Side-chain changes in a minibinder against a DUF1801 domain-containing protein

The target is a DUF1801 domain-containing protein from Telluribacter.

Target sequence: METTPYEYIEKQNPHVRGILFTMLGVIQTADEGISCRMNWGIPFFYFRGSSWCYLAFVKKWNCVEIGFTRGHLLPNNSGILLDRGRNTVRSIAFSSLQDFYSREEAVREVIQEALLLDISDTNYRPQIPR

Starting binder sequence: MSKKRDEEEMQELLEKARELERELEKIRDPEEAFQLLRSAFKLYELVVKLGVSDEILDYVFKLPRRIHIVIKELRRREKKQ

Predicted starting complex, target first:
Amino acid sequence: METTPYEYIEKQNPHVRGILFTMLGVIQTADEGISCRMNWGIPFFYFRGSSWCYLAFVKKWNCVEIGFTRGHLLPNNSGILLDRGRNTVRSIAFSSLQDFYSREEAVREVIQEALLLDISDTNYRPQIPR
Amino acid sequence: MSKKRDEEEMQELLEKARELERELEKIRDPEEAFQLLRSAFKLYELVVKLGVSDEILDYVFKLPRRIHIVIKELRRREKKQ
Repeated sequence: METTPYEYIEKQNPHVRGILFTMLGVIQTADEGISCRMNWGIPFFYFRGSSWCYLAFVKKWNCVEIGFTRGHLLPNNSGILLDRGRNTVRSIAFSSLQDFYSREEAVREVIQEALLLDISDTNYRPQIPR
Repeated sequence: MSKKRDEEEMQELLEKARELERELEKIRDPEEAFQLLRSAFKLYELVVKLGVSDEILDYVFKLPRRIHIVIKELRRREKKQ
């Protein structure tokens, strides 16, 4: 049976479920063109036909992660993106809702930067001022 | 004292959730439904922050999924027209 993103989240314990559901809302409402479906057993988010991030509970570390599939292209100005020895993926980890609320502006900025990559990746050309 | 104020806040949150449901029944435009989705997630965050009853939390928790189903259906109907 194929699990939906909502069912994936609902199965988690209350602490993890609250973090996942909040992050689902943050990601899903960032742009009306974002869709979410299960891939590799976790929620993946798609924009303009391509996956750009995923949302997962990482049991080993008891944390929720937002993983950005092209995270290496993000500037990481706030320092919240973790590479964990990966070439392209970068992730943000949350052990509690307080981890999100204390960094909310930075998290939302990373999400917007990631969406801009997908927009520019299709037809981007640097514009010359004037 | 504080219990009466908590009951008033719970009723206000419940009424807001019912308003979202009533709005959802009227909506015929996916863009309007998306704004309702934002409102539903904001309401959920408020309910969690205030720590109200599990019954209200469960009710509000289900709203975004229901709105999302409506959004998908509205978009499907637009493609057929």

All structures here are computed, as is every judgement that an edit strengthens, weakens or preserves binding; none is measured.

The first variant, F34K/R65Q/V70R, is made from the starting design, the initial incumbent. Binder Phe34 rests on target Thr29, Asp31 and Glu32, Arg65 lies against target Tyr6 and forms a salt bridge with Glu7, and Val70 makes no lasting contact. Per the model, binding moves sharply downward. No reliable complex emerges, and losing both an aromatic contact and a charge pair may be why.

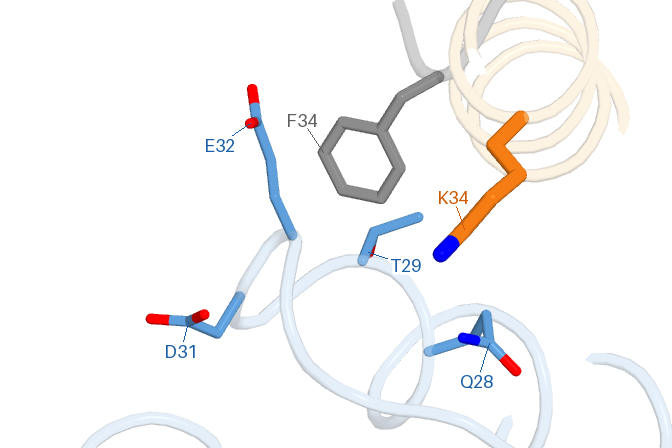
F34K near target Thr29, Asp31 and Glu32, with the old side chain in gray, the new in orange and target residues in blue. These views use one predicted model apiece and draw its polar contacts as dashes; the text follows the consensus of the predictions, so the two can differ.

R38N/Y44E replaces binder Arg38, which lies against target Thr29 and hydrogen-bonds to its backbone, and Tyr44, which touches target Phe21. Predicted recognition of the target is much poorer, and the binder's placement is uncertain. Asparagine probably lacks arginine's reach, while glutamate would put a charge beside a nonpolar ring.

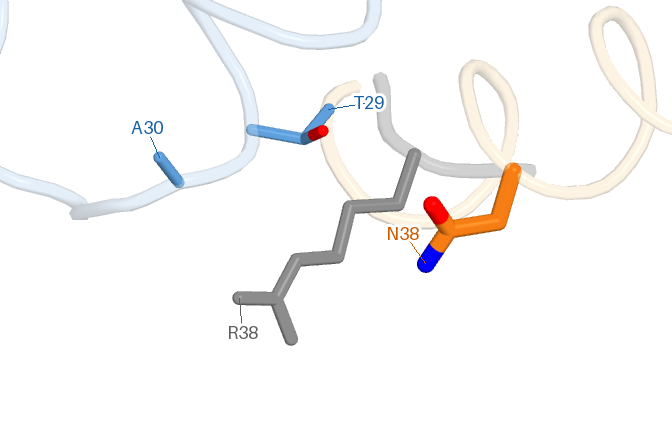
R38N with target Thr29 and Ala30.

L37V/R38L changes neighbouring helix 2 residues that both contact target Thr29. Following these edits, modelled binding is greatly reduced, with no dependable arrangement of the chains. Leucine's side chain cannot donate a hydrogen bond, and valine is shorter and less suited to a helix than the leucine it replaces; either could matter.

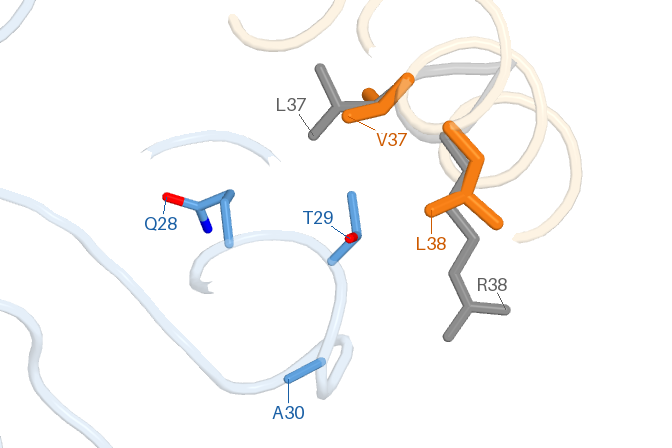
L37V and R38L with target Gln28, Thr29 and Ala30.

L37M/E45D alters binder Leu37, on target Thr29, and Glu45, which only grazes target Thr22 and Tyr101. Predicted affinity is essentially neither gained nor lost, and the incumbent stays. Met37 meets target Gln28 and Asp45 hydrogen-bonds to Tyr101, but binder Arg38 loses its hydrogen bond and His68 leaves Gln28. Gains and losses may cancel.

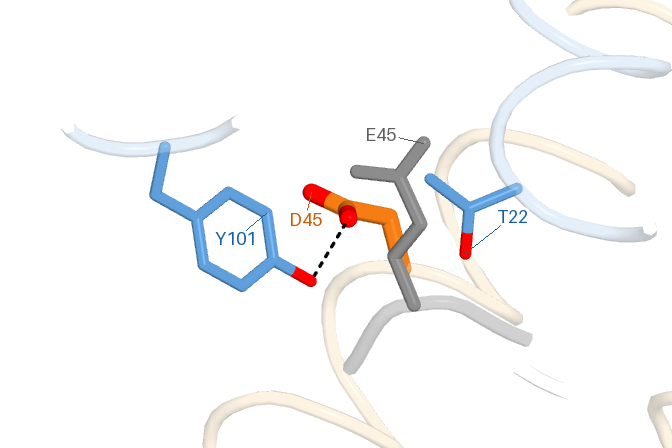
E45D with target Thr22 and Tyr101.

Y44F/R65Y removes the hydroxyl from the binder ring beside target Phe21 and replaces the arginine that meets target Tyr6 and Glu7. Computed binding moves steeply downward, without a trustworthy complex. Tyrosine cannot form the salt bridge, though the missing hydroxyl may also count.

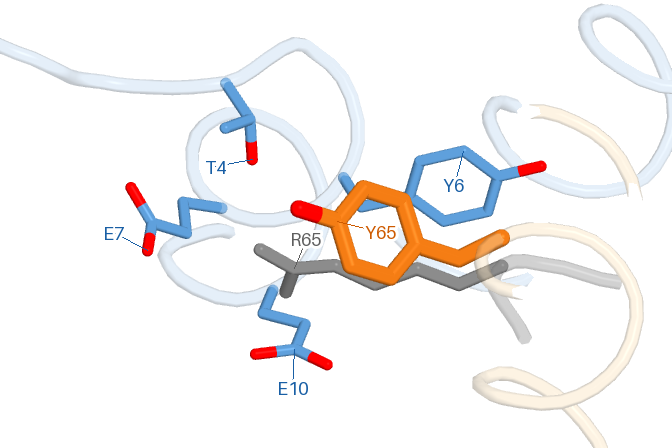
R65Y with target Thr4, Tyr6, Glu7 and Glu10.

F41L/Y44K/R75Q changes binder Phe41, which covers target Phe21, Leu24, Gly25 and Thr29, its neighbour Tyr44, and Arg75, which hydrogen-bonds to the backbone of target Glu32. Predicted recognition is far poorer, and the model cannot place the binder reliably. Removing both rings probably leaves the nonpolar patch around Phe21 badly covered.

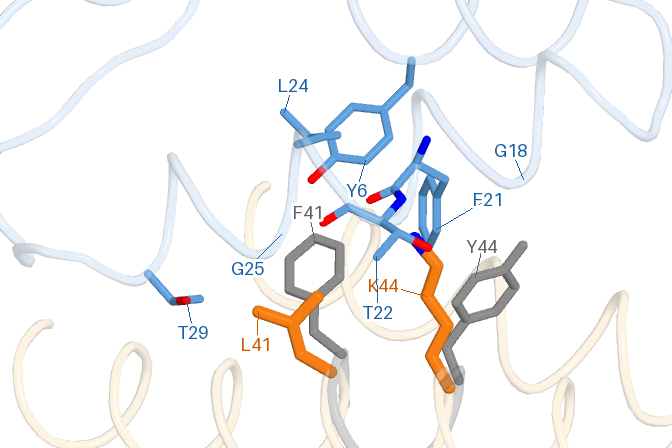
F41L and Y44K, laid onto the earlier design's pose, with target Phe21, Leu24, Gly25 and Thr29.

Y44K/R65Q replaces binder residues touching target Phe21 and the Tyr6–Glu7 pair, respectively. Following these edits, expected binding is severely reduced, again with an uncertain complex. Lysine is likely a poor substitute for a ring against Phe21, and neutral glutamine cannot balance the charge of Glu7.

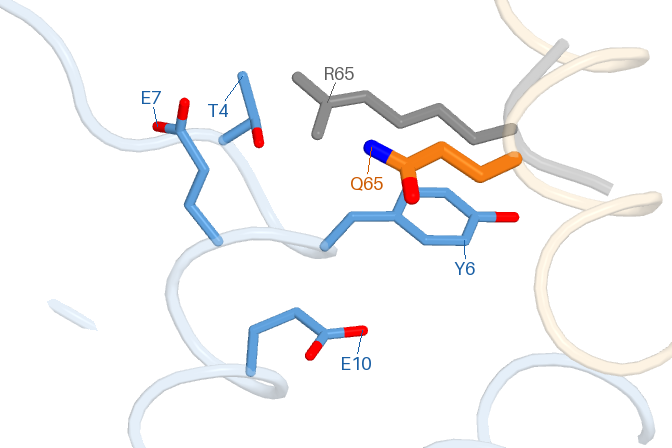
R65Q with target Thr4, Tyr6, Glu7 and Glu10.

F41L/R65K makes conservative substitutions at the binder ring over target Gly25 and the arginine paired with target Glu7. Much predicted affinity is lost, and no convincing placement is found. Hydrophobicity and charge are preserved, so shape may matter: leucine lacks a flat face, and lysine lacks arginine's broad hydrogen-bonding tip.

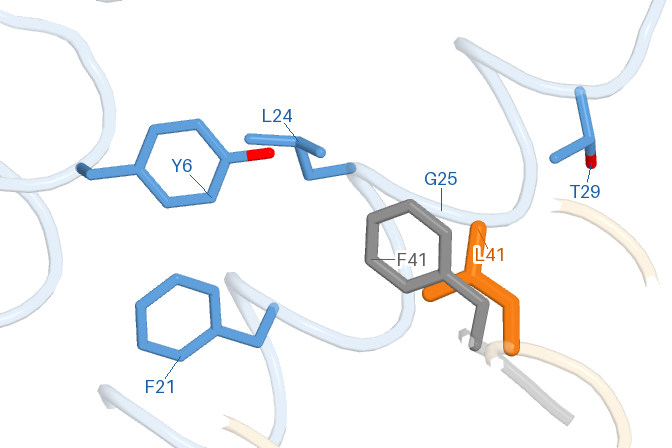
F41L with target Phe21, Leu24, Gly25 and Thr29.

L37P/F41W/P64R edits binder Leu37, on target Thr29, and Phe41 and Pro64, both on target Phe21. Per the model, binding moves far downward, leaving no credible complex. Proline may disrupt helix 2, and the two bulkier side chains may crowd the interface.

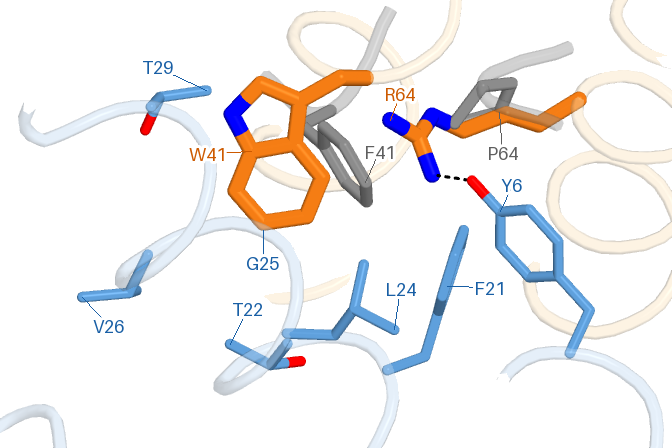
F41W and P64R with target Tyr6, Phe21, Gly25 and Thr29.

L14F/R65Y changes binder Leu14, on helix 1 and without a stable target contact, and Arg65, beside target Tyr6 and Glu7. Predicted recognition is poorer. Phe14 stays out of the interface, while Tyr65 touches Tyr6 but forfeits the salt bridge, a plausible cause. Binder His68 also loses its hydrogen bond to Tyr6, and Phe61 its contact with target Arg17.

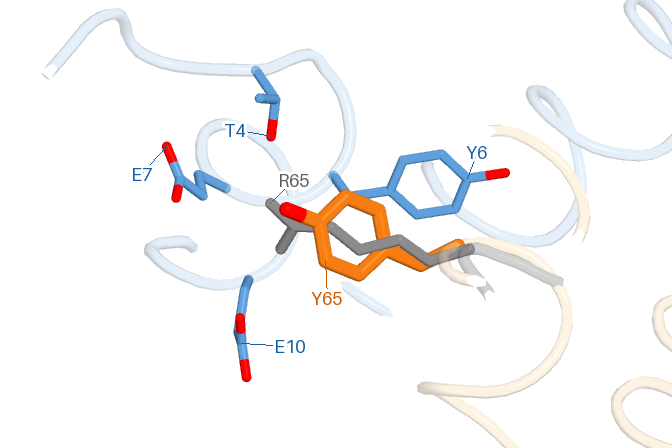
R65Y with target Thr4, Tyr6, Glu7 and Glu10.

R38Q/P64G shortens the binder side chains on target Thr29 and Phe21, respectively. Following these edits, computed binding is strongly reduced. Gln38 no longer holds the target, Gly64 scarcely reaches Phe21, and binder Phe61 leaves target Arg17. New helix 2 contacts with target Gly18, Leu97 and Tyr101 apparently cannot compensate. Glycine may also loosen helix 3.

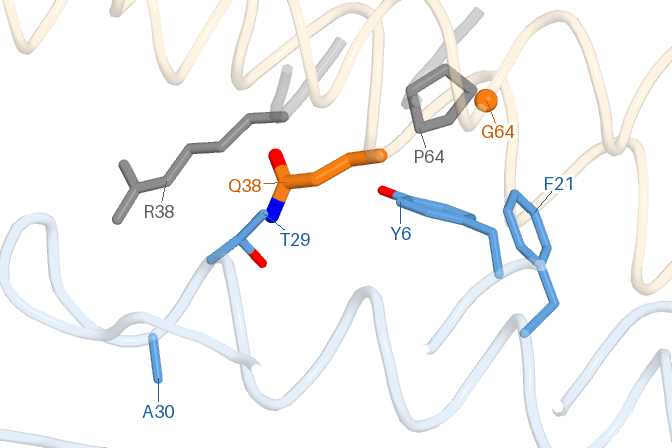
R38Q and P64G with target Tyr6, Phe21 and Thr29.

E31K/F41W/R75K changes binder Glu31, close to the like-charged target Glu32, Phe41 on the Phe21 patch, and Arg75, bonded to the Glu32 backbone. A large amount of predicted affinity is lost. Trp41 and Lys75 retain their predecessors' contacts, Lys31 brushes Glu32, and binder Phe61 leaves target Arg17. These contacts do little to explain the drop, though tryptophan may be too bulky.

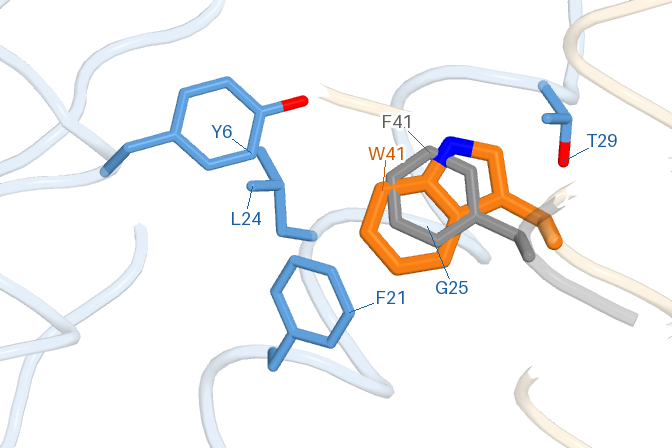
F41W with target Phe21, Leu24, Gly25 and Thr29.

F41H/E45Q replaces binder Phe41, over target Gly25, and Glu45, at the edge of target Thr22 and Tyr101. Modelled binding moves sharply downward, and the complex is poorly defined. Histidine's smaller, polar ring probably suits this largely nonpolar surface badly.

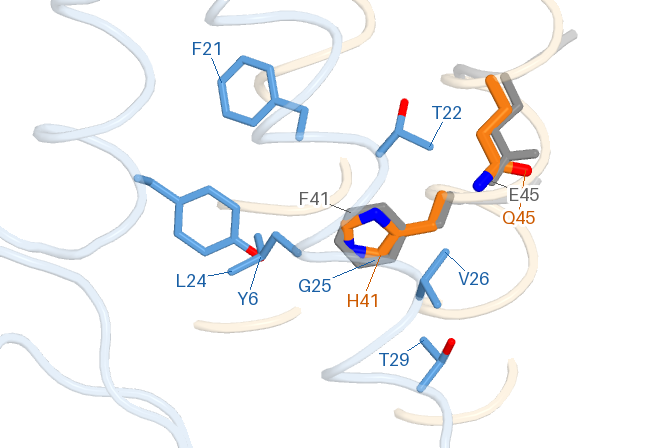
F41H and E45Q with target Phe21, Thr22, Gly25 and Thr29.

L46K/F61R/I71K replaces binder Phe61, which lies against target Glu10, Arg17 and Phe21, and Leu46 and Ile71, neither in regular contact with the target. Predicted recognition is better, and this variant becomes the incumbent. Arg61 still touches Arg17 and Phe21 and adds a salt bridge to Glu10, which may outweigh repulsion from Arg17. Lys71 skims target Glu32, while Lys46 makes no lasting contact. The gain, which cannot be assigned to one edit, comes despite binder Arg38 and Arg75 losing their hydrogen bonds to the target backbone and His68 leaving target Gln28.

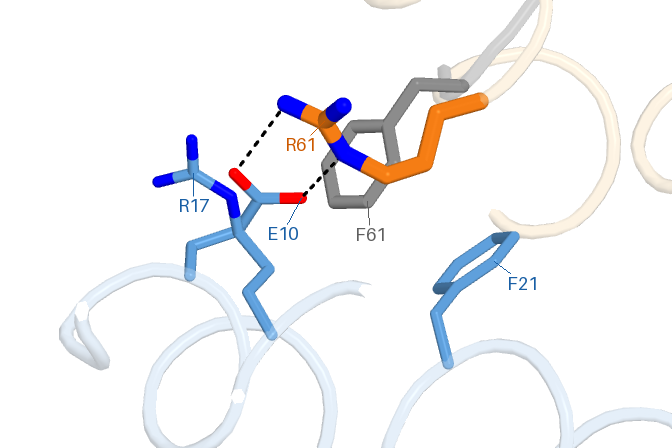
F61R with target Glu10, Arg17 and Phe21.

E31Y/Y44L, made on this new incumbent, alters the binder glutamate near target Glu32 and the tyrosine on target Phe21. Following these edits, predicted binding is greatly reduced. Tyr31 hardly reaches Glu32, and binder Glu45 settles against target Tyr101. Leu44 still touches Phe21, but binder Phe41 and Pro64 no longer do, suggesting that Tyr44 helps seat its neighbours.

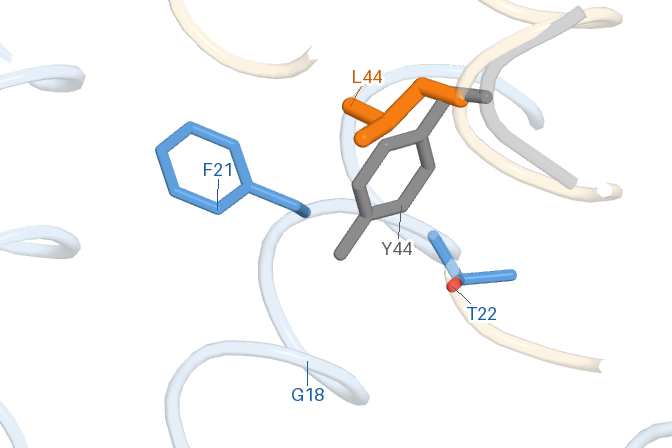
Y44L with target Gly18, Phe21 and Thr22.

F41H/R65E changes the binder ring spanning target Phe21 to Thr29 and reverses the charge facing target Glu7. Much computed affinity is lost. His41 keeps Phe21 and Gly25 but misses Leu24 and Thr29, while Glu65, still on target Tyr6, sits near the like-charged Glu10. Binder Lys62 pairs with Glu10, and Lys49 leaves target Tyr101. Poorer coverage and repulsion probably both contribute.

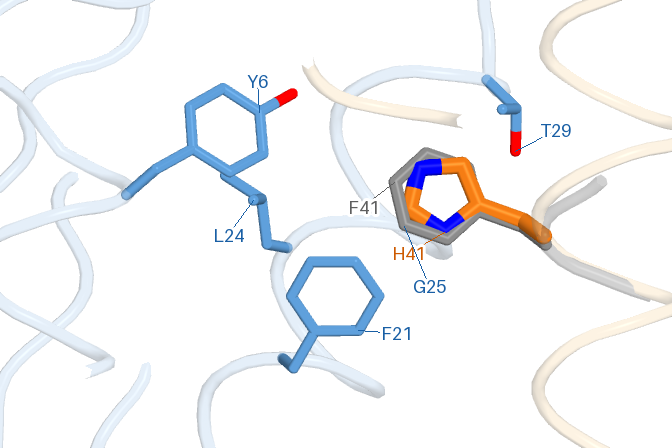
F41H with target Phe21, Leu24, Gly25 and Thr29.

E31R/P64A edits binder Glu31, near target Glu32, and Pro64, within helix 3 against target Phe21. Per the model, binding moves upward, and both edits enter the incumbent. Ala64 keeps the Phe21 contact and binder His68 regains target Gln28, although binder Asp58 approaches the like-charged target Glu10. Alanine plausibly steadies the helix while offering a methyl group that glycine lacks. Arg31 only brushes Glu32; relieving repulsion may help, but lysine and tyrosine did so in variants that fared badly.

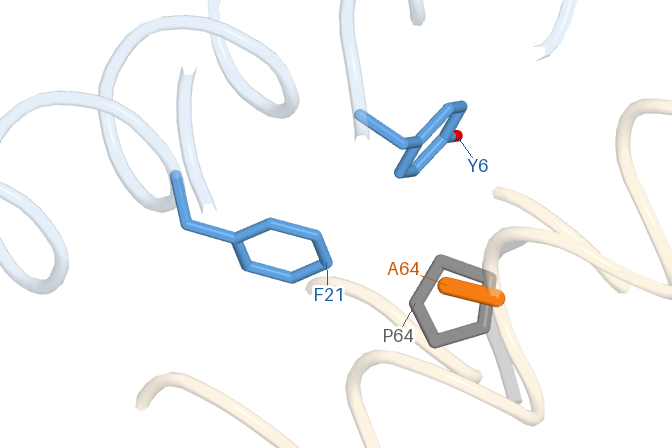
P64A with target Tyr6 and Phe21.

E12K/I69D changes binder residues on helices 1 and 3 that have no persistent target contact. Predicted recognition is better, and the variant becomes the incumbent. Neither new side chain engages the target consistently, but binder Arg65 gains a hydrogen bond to target Thr4. Asp69, one turn away, might orient that arginine, though the contacts do not establish a cause.

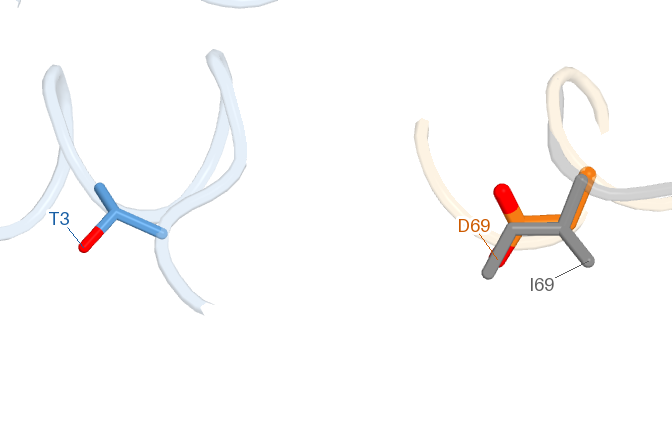
I69D with target Thr3.

The best design overall thus carries E12K/E31R/L46K/F61R/P64A/I69D/I71K. It is predicted to bind far better than the starting design, through a confidently modelled interface.

Final binder sequence: MSKKRDEEEMQKLLEKARELERELEKIRDPREAFQLLRSAFKLYEKVVKLGVSDEILDYVRKLARRIHDVKKELRRREKKQ

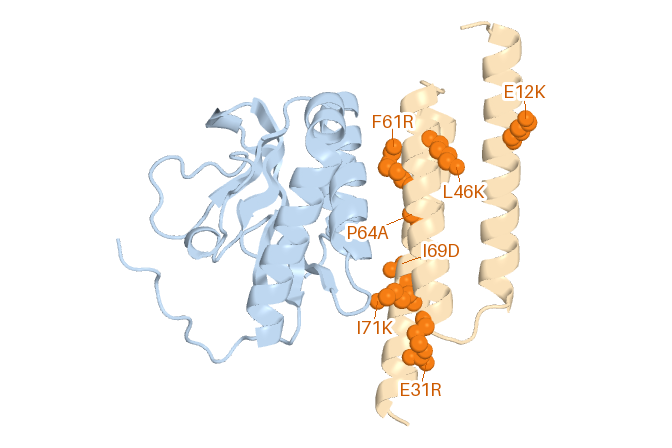
The final complex, with the target in pale blue, the binder in pale orange and side chains that differ from the start as orange spheres.

The predictions favor covering target Phe21, Leu24, Gly25 and Thr29 with phenylalanine at binder position 41, supported by Tyr44 and a small, helix-forming Ala64. Binder Phe34 and Arg38 extend this cover around Thr29. They also favor arginines at 61 and 65, facing target Glu10 and Glu7, with binder His68 against target Tyr6 and Gln28. At the margins, binder Glu45 and Lys49 meet target Tyr101, and Lys71 bonds to the target Glu32 backbone.

Because edits always came in groups, individual preferences remain inferences. Still, every variant replacing binder Phe41, Tyr44, Arg38 or Arg65 is predicted to bind less well, even with similar chemistry. The predictions argue for leaving these alone, and for avoiding glycine or a bulky residue at 64, proline at 37, and negative charge facing the target's Glu7 and Glu10.